Mutating a minibinder against the transcription repressor NadR

The target is the bacterial transcription repressor NadR.

Target sequence: MTTEERRAEVLRRLQGAVQPLTGTRLSREMGVSRQIIVGDISILRAEGQKIYATPRGYFMLQEEKHDSQQLHTLICKHTAEDMETELNAIVDNGGAVMDVIVEHPVYGPLKSDLLLTSRRDIKNFISKMKKCQATPLLVVTGGVHLHTVRVPDDEALSAIKEELRSKGILVES

Starting binder sequence: ESAMERVYRFIRKFLPPKIAEELVEGLRRAKTDDEEMDALRRIYEKYPEYRKKLFHIILVWFIENGYMFINFFDFWESLQ

This is the structural model for those sequences.
């Protein structure tokens, strides 16, 4: 199986999956190292495939109404206690939190997909982080991080920004 | 350069050479998730003075290898 055929098979499996597929599962099914699967996913994403990493593995975002959605980057700063407030401000105003991006002082940018679209998603995410006592990354960056948010229109974006600004979370240059 | 070679370069810059090569070799030889986790755990246990740096290395390794935040957090808790 050529590298291109292997990548096409990875894509086909993700397209057909009813649940996210882990890198380990793809590695076993494809008979290659997990590191090769990670590389294949990276190339597929660079080619424009909408593949997202989640706590349960990789999945493809199903086709959606693309003509009304916008992506914007927000710079946020807050303590761990304000994280739920920040995320809720986004989803309450019609947004979705697509990812988090932190600038590690030695490694550089680290991006992790989140795909939080509801208060339920946020509650689950925060609950898991609290159980793990896992706020040290926020401490390393001094509380500064970026989110890519998906919004339906400029009014939603403005509402999100105003709420985050009023709470002192939004960093504006 | 592949994502994994960037992570290996980071490990080599972030840890003393002998420790870095011990970790990189363990990760390169691993064939399963369990073997990768064992390689990370061995370094964590063997070199307690580097645990703060290992937090960063393990986090970067999980993210670049497509593991989820919850998998990293569960693993980190299991080390404590």
């Amino acid at each position: 199986m050529t590298t291109e055929e292997r990548r096409a098979e990875v894509l086909r499996r993700l397209q057909g999956a009813v649940q996210p597929l882990t890198g380990t599962r793809l590695s076993r099914e494809m008979g290659v190292s997990r590191q090769i699967i990670v590389g294949d996913i990276s190339i597929l994403r660079a080619e424009g495939q909408k593949i997202y990493a989640t706590p349960r593995g990789y999945f493809m975002l199903q086709e959606e109404k693309h003509d009304s959605q916008q992506l914007h980057t927000l710079i946020c700063k807050h303590t761990a206690e304000d994280m739920e407030t920040e995320l809720n401000a986004i989803v309450d105003n019609g947004g979705a939190v697509m990812d988090v991006i932190v600038e590690h002082p030695v490694y550089g940018p680290l991006k992790s997909d989140l795909l939080l679209t509801s208060r339920r998603d946020i509650k689950n995410f925060i609950s898991k982080m609290k159980k793990c006592q896992a706020t040290p990354l926020l401490v390393v960056t001094g509380g500064v991080h970026l989110h890519t948010v998906r919004v339906p229109d400029d009014e939603a974006l403005s509402a999100i920004k105003e709420e985050l600004r009023s709470k002192g979370i939004l960093v504006e240059s | 350069e592949s994502a994994m070679e960037r992570v290996y370069r980071f490990i080599r810059k972030f840890l003393p050479p002998k420790i870095a090569e011990e970790l990189v070799e363990g990760l390169r030889r691993a064939k399963t998730d369990d073997e990768e986790m064992d390689a990370l755990r061995r370094i964590y246990e063997k070199y307690p003075e580097y645990r703060k740096k290992l937090f960063h290395i393990i986090l970067v390794w999980f993210i670049e290898n497509g593991y989820m935040f919850i998998n990293f957090f569960d693993f980190w808790e299991s080390l404590q």

All structures and binding effects here are computational predictions, not experimental measurements.

Trial 1 puts asparagine in place of Phe10 and valine in place of Phe14 in the starting binder. Following these mutations, the complex shows impaired predicted binding. Both rings sit on helix 1 against the target's Val106, with Phe10 also reaching His104 and Tyr107. The variant has no reliable pose, but smaller side chains plausibly cover this target loop less well.

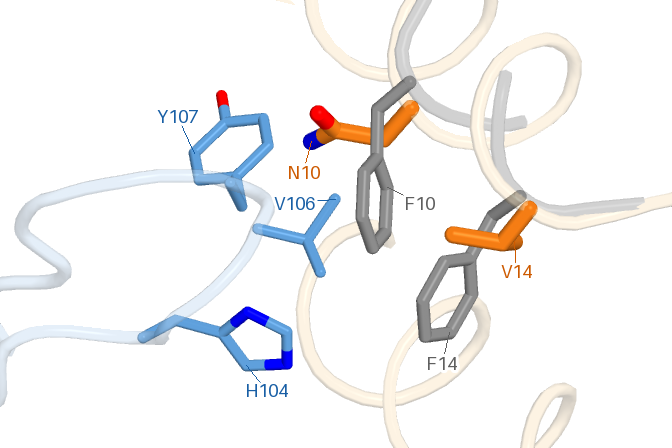
Asparagine in place of Phe10 and valine in place of Phe14, overlaid on the earlier pose, with old side chains gray, new ones orange and target His104, Val106 and Tyr107 blue. Here and below, any dashes link polar atoms that lie close in one sampled model; the text counts only contacts that most of the models share.

Trial 2 returns to the start, still the current lead. Adding tryptophan in place of Glu36 and methionine in place of Asn65 should make binding weaker. The target's Arg34 forms a salt bridge with Glu36 on binder helix 3 and hydrogen bonds with Asn65 on helix 4. The variant cannot be placed confidently, and neither replacement offers arginine a comparable polar partner.

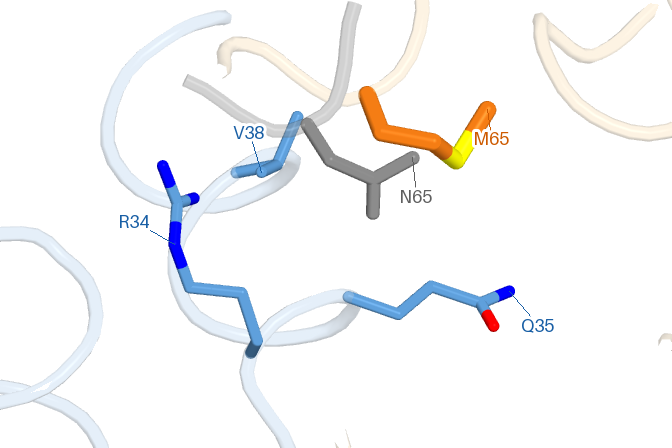
Methionine in place of Asn65, near target Arg34, Gln35 and Val38.

In trial 3, glutamine in place of both Phe14 and Asp33 weakens predicted binding. Asp33, on binder helix 3, hydrogen-bonds to target Thr24 and pairs with Arg34. Glutamine removes that charge, as well as the ring at position 14, but without a dependable pose the cause is uncertain.

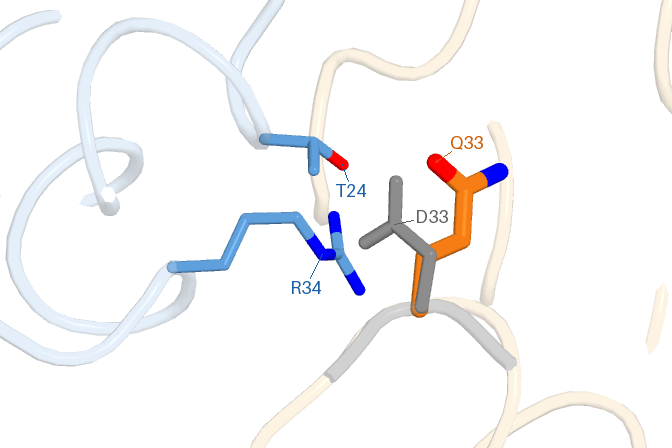
Glutamine in place of Asp33, overlaid on the earlier pose beside target Thr24 and Arg34.

Trial 4 uses phenylalanine in place of Asn65 and threonine in place of Met68. Modelled engagement of the target stays about the same. Position 65 trades hydrogen bonds to target Arg34 for packing against Gln35, while loop position 68 leaves target Pro55 and only grazes Ala53. New contacts elsewhere may compensate. Neither mutation is kept.

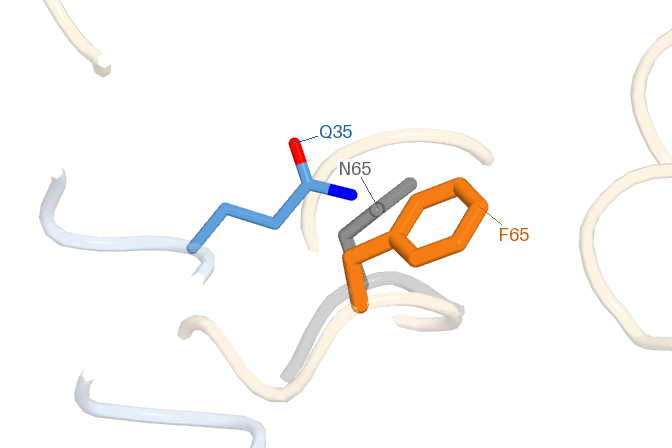
Phenylalanine in place of Asn65 near target Gln35, with the old binder overlaid on the new pose.

With asparagine in place of Phe14 in trial 5, the complex shows essentially unchanged predicted binding. Contact with target Val106 fades, while binder Glu36 gains a hydrogen bond to target Gln35. The ring seems dispensable here, hinting that positions 10 and 33 matter more in trials 1 and 3. The start remains the current lead.

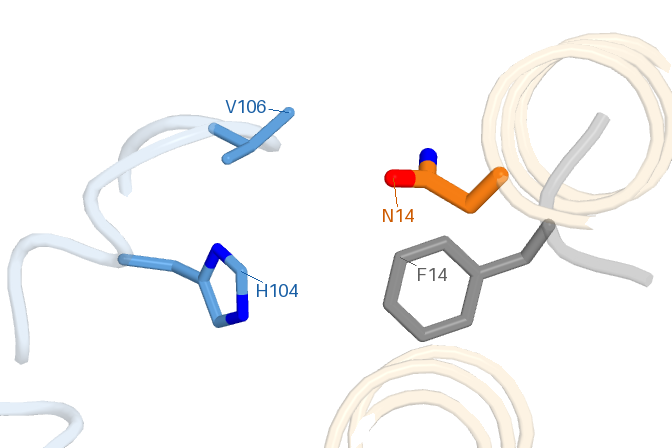
Asparagine in place of Phe14, near target His104 and Val106.

In trial 6, adding glycine in place of Glu64 and leucine in place of Ile70 is expected to loosen binding. Binder Glu64 hydrogen-bonds to target Tyr107, and Ile70, on binder helix 5, rests against target Lys128. No trustworthy pose emerges. Glycine may destabilize helix 4, or leucine's different branching may fit poorly.

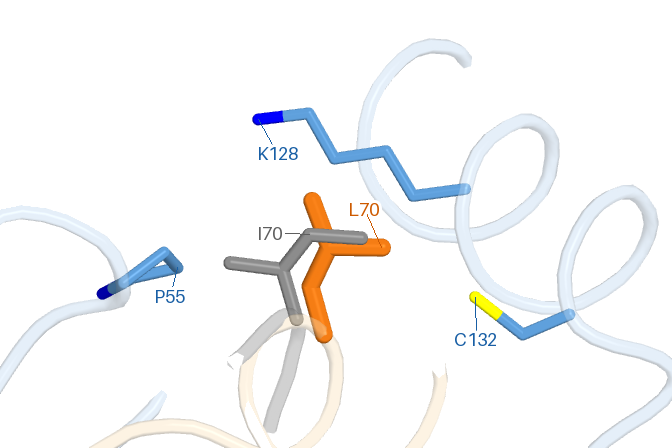
Leucine in place of Ile70, overlaid on the earlier pose near target Pro55, Lys128 and Cys132.

In trial 7, phenylalanine in place of Glu64 with tryptophan in place of Ile70 weakens computed binding. Phenylalanine cannot reproduce the hydrogen bond to target Tyr107, and tryptophan may crowd the target helix bearing Lys128. The pose is again uncertain, so both explanations are tentative.

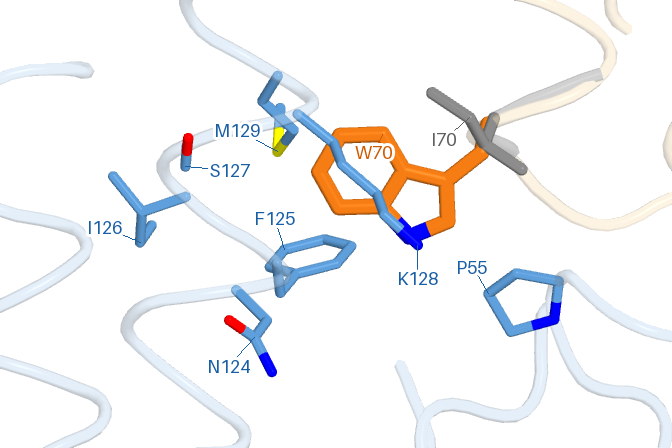
Tryptophan in place of Ile70, overlaid on the earlier pose near target Pro55, Phe125 and Lys128.

Trial 8 puts methionine in place of Phe69, at the start of helix 5. Predicted engagement of the target strengthens. The ring contacts target Val100, Ser112, Leu114 and Phe125, whereas methionine retains only Phe125. However, binder Ile63, Met68 and Phe73 now reach target Ser112, Leu115 and Phe125, respectively. A flexible hydrophobic side chain may let its neighbours settle closer. This variant becomes the current lead.

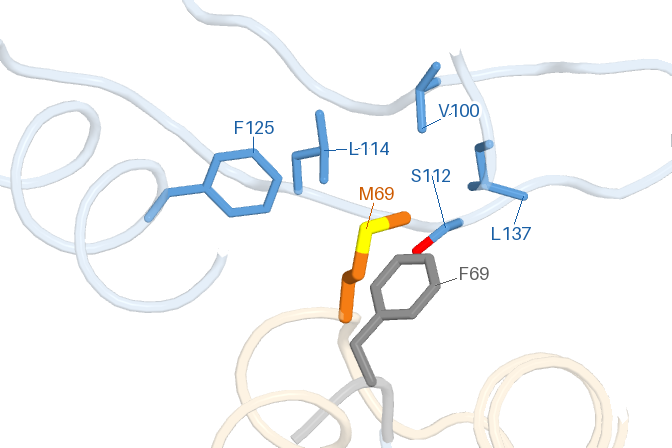
Methionine in place of Phe69, among target Val100, Ser112, Leu114, Phe125 and Leu137.

Trial 9 introduces alanine in place of Tyr67 and asparagine in place of Phe73. Following these mutations, predicted binding is severely impaired. In the current lead, Tyr67 lies against target Ala53 and Thr54, while Phe73 spans target Phe125, Lys128, Met129 and Cys132. The variant has no convincing pose, probably because so much nonpolar contact surface is removed.

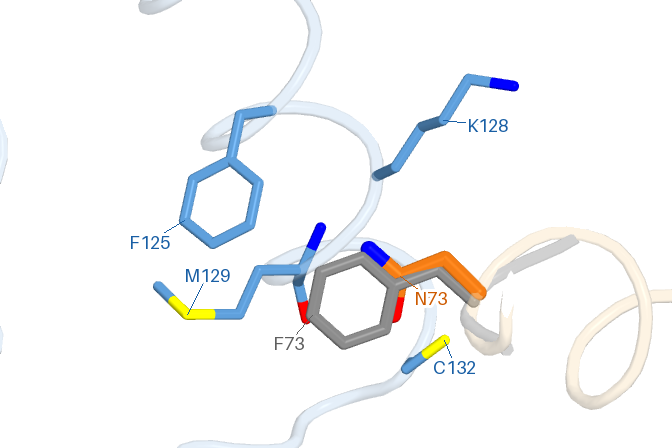
Asparagine in place of Phe73, overlaid on the earlier pose near target Phe125, Lys128, Met129 and Cys132.

In trial 10, adding aspartate in place of His56 and isoleucine in place of Glu77 is predicted to tighten binding. On helix 4, aspartate keeps the hydrogen bond to target His104 and adds packing there. On helix 5, isoleucine settles against target Lys131 and Cys132, which glutamate only brushes, perhaps because it suits cysteine and lysine's hydrocarbon stem. Either mutation could be responsible, and both join the current lead.

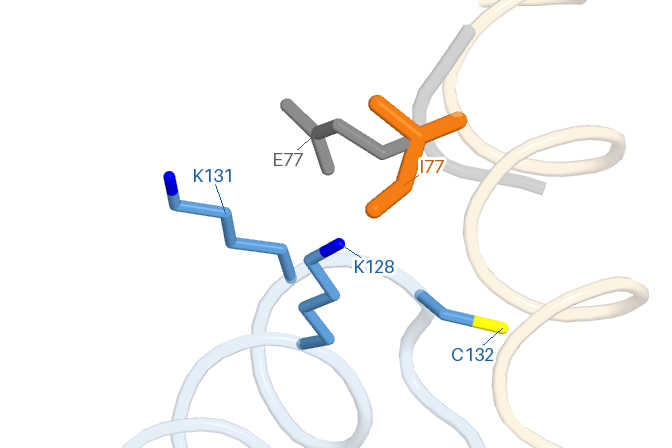
Isoleucine in place of Glu77, near target Lys128, Lys131 and Cys132.

In trial 11, asparagine in place of Glu64 with methionine in place of Trp76 improves modelled binding. Position 64 leaves target Tyr107 and makes a backbone hydrogen bond to Arg45. Binder Asp56 takes over hydrogen bonding to Tyr107, Phe14 also meets that ring, and binder Lys31 gains a backbone hydrogen bond to target Arg34. These gains apparently outweigh reduced contact between position 76 and target Cys132, and between binder Phe10 and the target loop. Both mutations are carried forward.

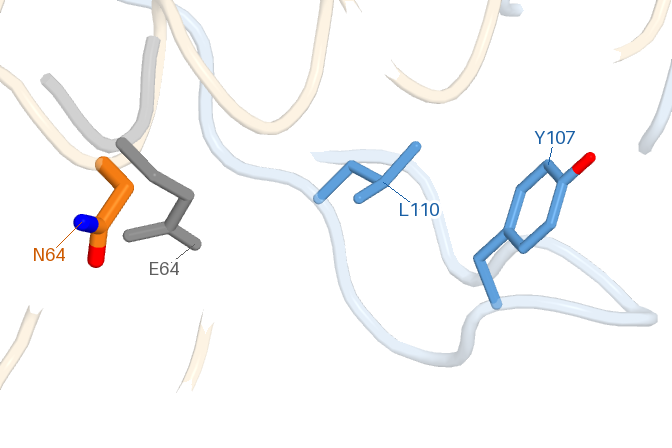
Asparagine in place of Glu64, near target Tyr107 and Leu110.

Trial 12 puts leucine in place of Asp33. Predicted engagement of the target wanes. The salt bridge to target Arg34 disappears, leucine hardly reaches Arg34 or Tyr58, and binder Lys31 loses its hydrogen bond. Together with trial 3, this suggests that position 33 needs its negative charge.

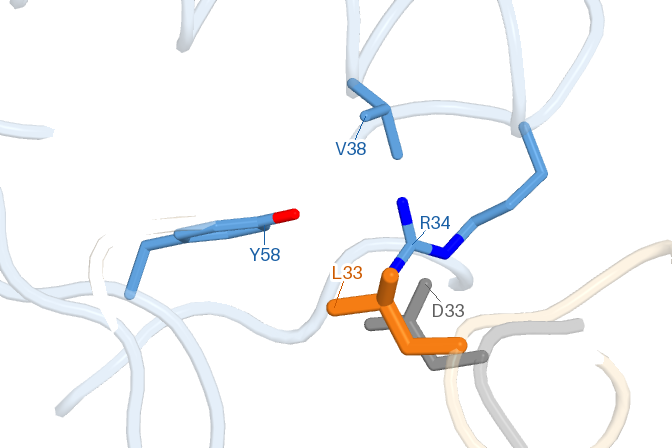
Leucine in place of Asp33, near target Arg34, Val38 and Tyr58.

With tryptophan in place of Ile63 and asparagine in place of Gly66 in trial 13, the complex shows poorer predicted binding. Binder Ile63 lies along target Leu110, Lys111 and Ser112, and tryptophan misses Ser112. Asparagine hydrogen-bonds to target Arg45 but gives up glycine's backbone pairing with target Ala53. That pairing may require a loop shape that glycine adopts more easily.

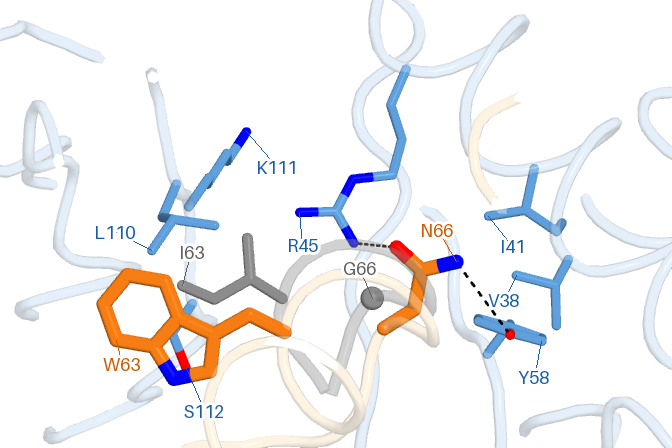
Tryptophan in place of Ile63 and asparagine in place of Gly66, near target Arg45, Tyr58, Leu110, Lys111 and Ser112.

In trial 14, adding isoleucine in place of Phe14 and phenylalanine in place of Ile70 is expected to make binding much weaker. Position 14 keeps target Val106 but loses Tyr107, which also parts from binder Asp56. Position 70 switches from target Lys128 to Pro55, suggesting that a ring does not fit where isoleucine sits.

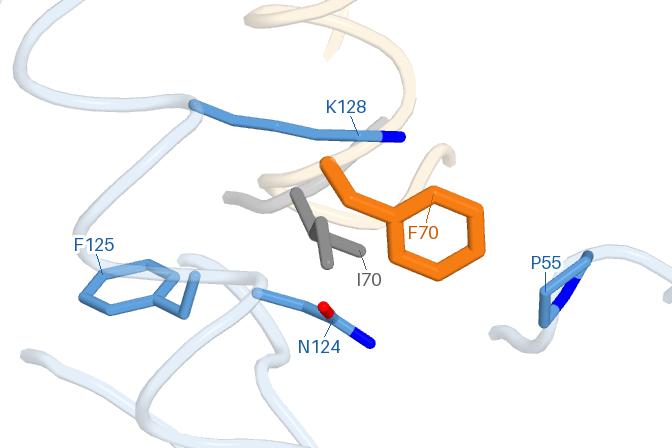
Phenylalanine in place of Ile70, near target Pro55, Asn124, Phe125 and Lys128.

In trial 15, isoleucine in place of Phe14 with threonine in place of Met68 has little effect on predicted binding. The pose shifts, and position 68 exchanges target Phe59, Asp113 and Leu115 for Ala53, Thr54 and Pro55. Binder Ile14 only skims target Val106 and binder Glu36 loses its salt bridge, but new packing by binder Phe10 and Lys13 may compensate. The current lead stands.

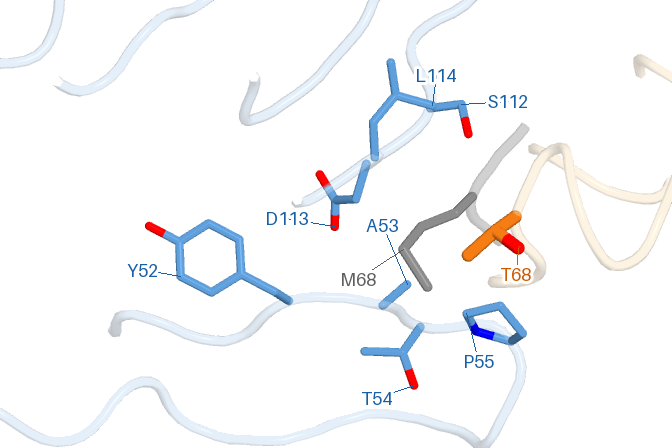
Threonine in place of Met68, near target Ala53, Thr54, Pro55 and Asp113.

Trial 16 combines isoleucine in place of Phe14 with lysine in place of Glu45. Computed engagement of the target persists roughly unchanged, and neither mutation is kept. Binder position 45 makes no lasting contact either way, while Ile14 meets target Val106, joined by binder Phe10 and Lys13. Since Ile14 is tolerated in two variants, Phe70 is the likelier cause of the large loss in trial 14.

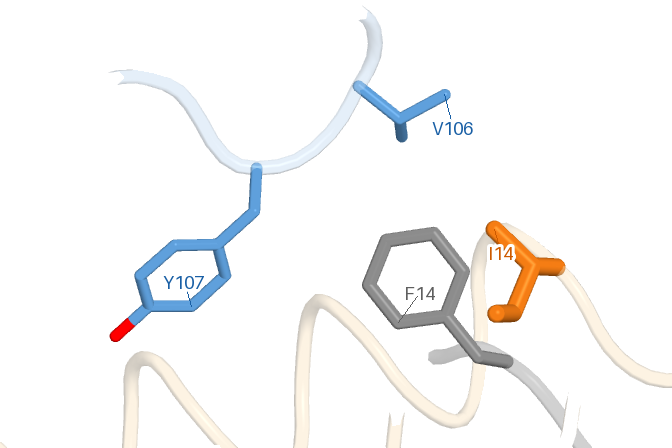
Isoleucine in place of Phe14, near target Val106 and Tyr107.

Trial 17 puts leucine in place of Tyr67. Following this mutation, predicted binding falls sharply. Leucine scarcely reaches target Ala53 and Thr54, which tyrosine covers, and binder Lys31 and Asp56 lose hydrogen bonds. Hydrophobicity alone seems insufficient: the long, flat side chain may help position the whole binder, consistent with trial 9.

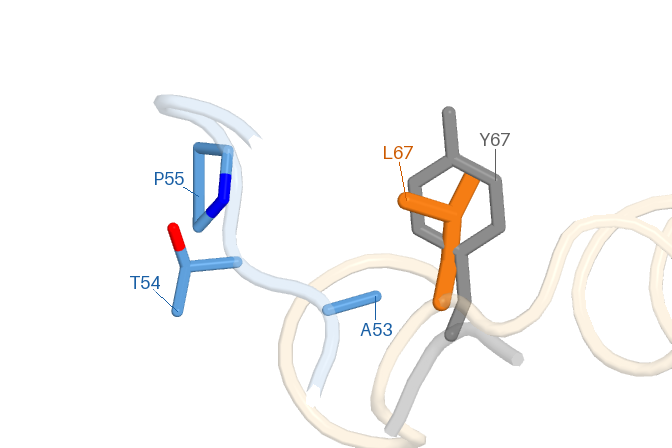
Leucine in place of Tyr67, near target Ala53, Thr54 and Pro55.

In trial 18, adding serine in place of Glu1 and glutamate in place of Ile77 is predicted to make binding far weaker. Position 1 has little target contact in either form. Binder Ile77 contacts target Lys128, Lys131 and Cys132, while glutamate keeps only Lys131. As in trial 10, nonpolar packing seems more useful here than a charge opposite to the lysines, although neither trial isolates position 77.

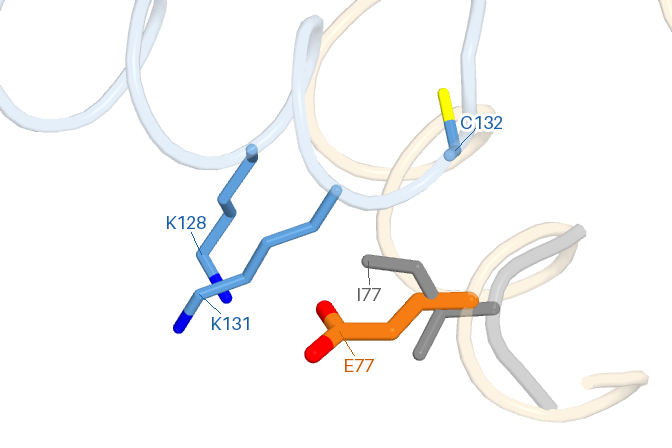
Glutamate in place of Ile77, near target Lys128, Lys131 and Cys132.

The best design overall comes from trial 11 and is predicted to bind far better than the start. It carries aspartate in place of His56, asparagine in place of Glu64, methionine in place of both Phe69 and Trp76, and isoleucine in place of Glu77.

Final binder sequence: ESAMERVYRFIRKFLPPKIAEELVEGLRRAKTDDEEMDALRRIYEKYPEYRKKLFDIILVWFINNGYMMINFFDFMISLQ

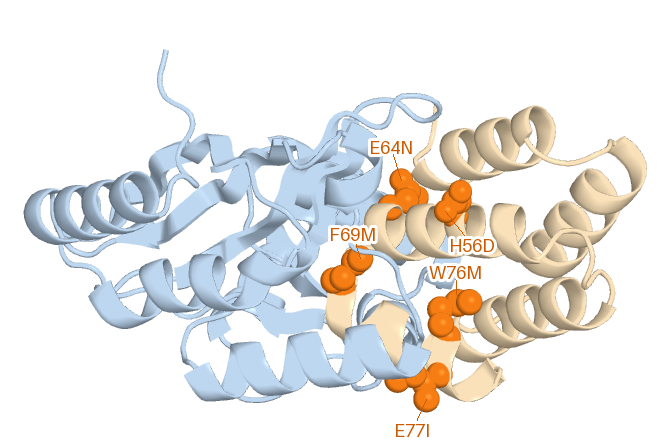
The whole final complex, with the target pale blue, the binder pale orange and side chains that differ from the start as orange spheres.

The predictions favor a hydrophobic face on binder helix 5 against the target helix running through Phe125 and Cys132: flexible Met69, compact Ile70, aromatic Phe73 and nonpolar Ile77. Just before it, they favor Tyr67 against target Ala53 and Thr54, and probably Gly66 for backbone pairing and Ile63 along the target strand. Around the target's Arg34 they favor acidic partners, most clearly Asp33 and probably Glu36. Small polar residues at binder positions 56 and 64 accompany hydrogen bonds to target Tyr107 and Arg45, though their separate contributions are unknown. Binder Phe10 appears worth keeping, while positions 14, 45 and 68 tolerate some change.

Above all, the predictions argue against shrinking binder Tyr67 or replacing the charge of Asp33 with a hydrophobic group. Paired mutations also caution against a bulky ring at position 70, a small polar residue at 73 and glutamate at 77.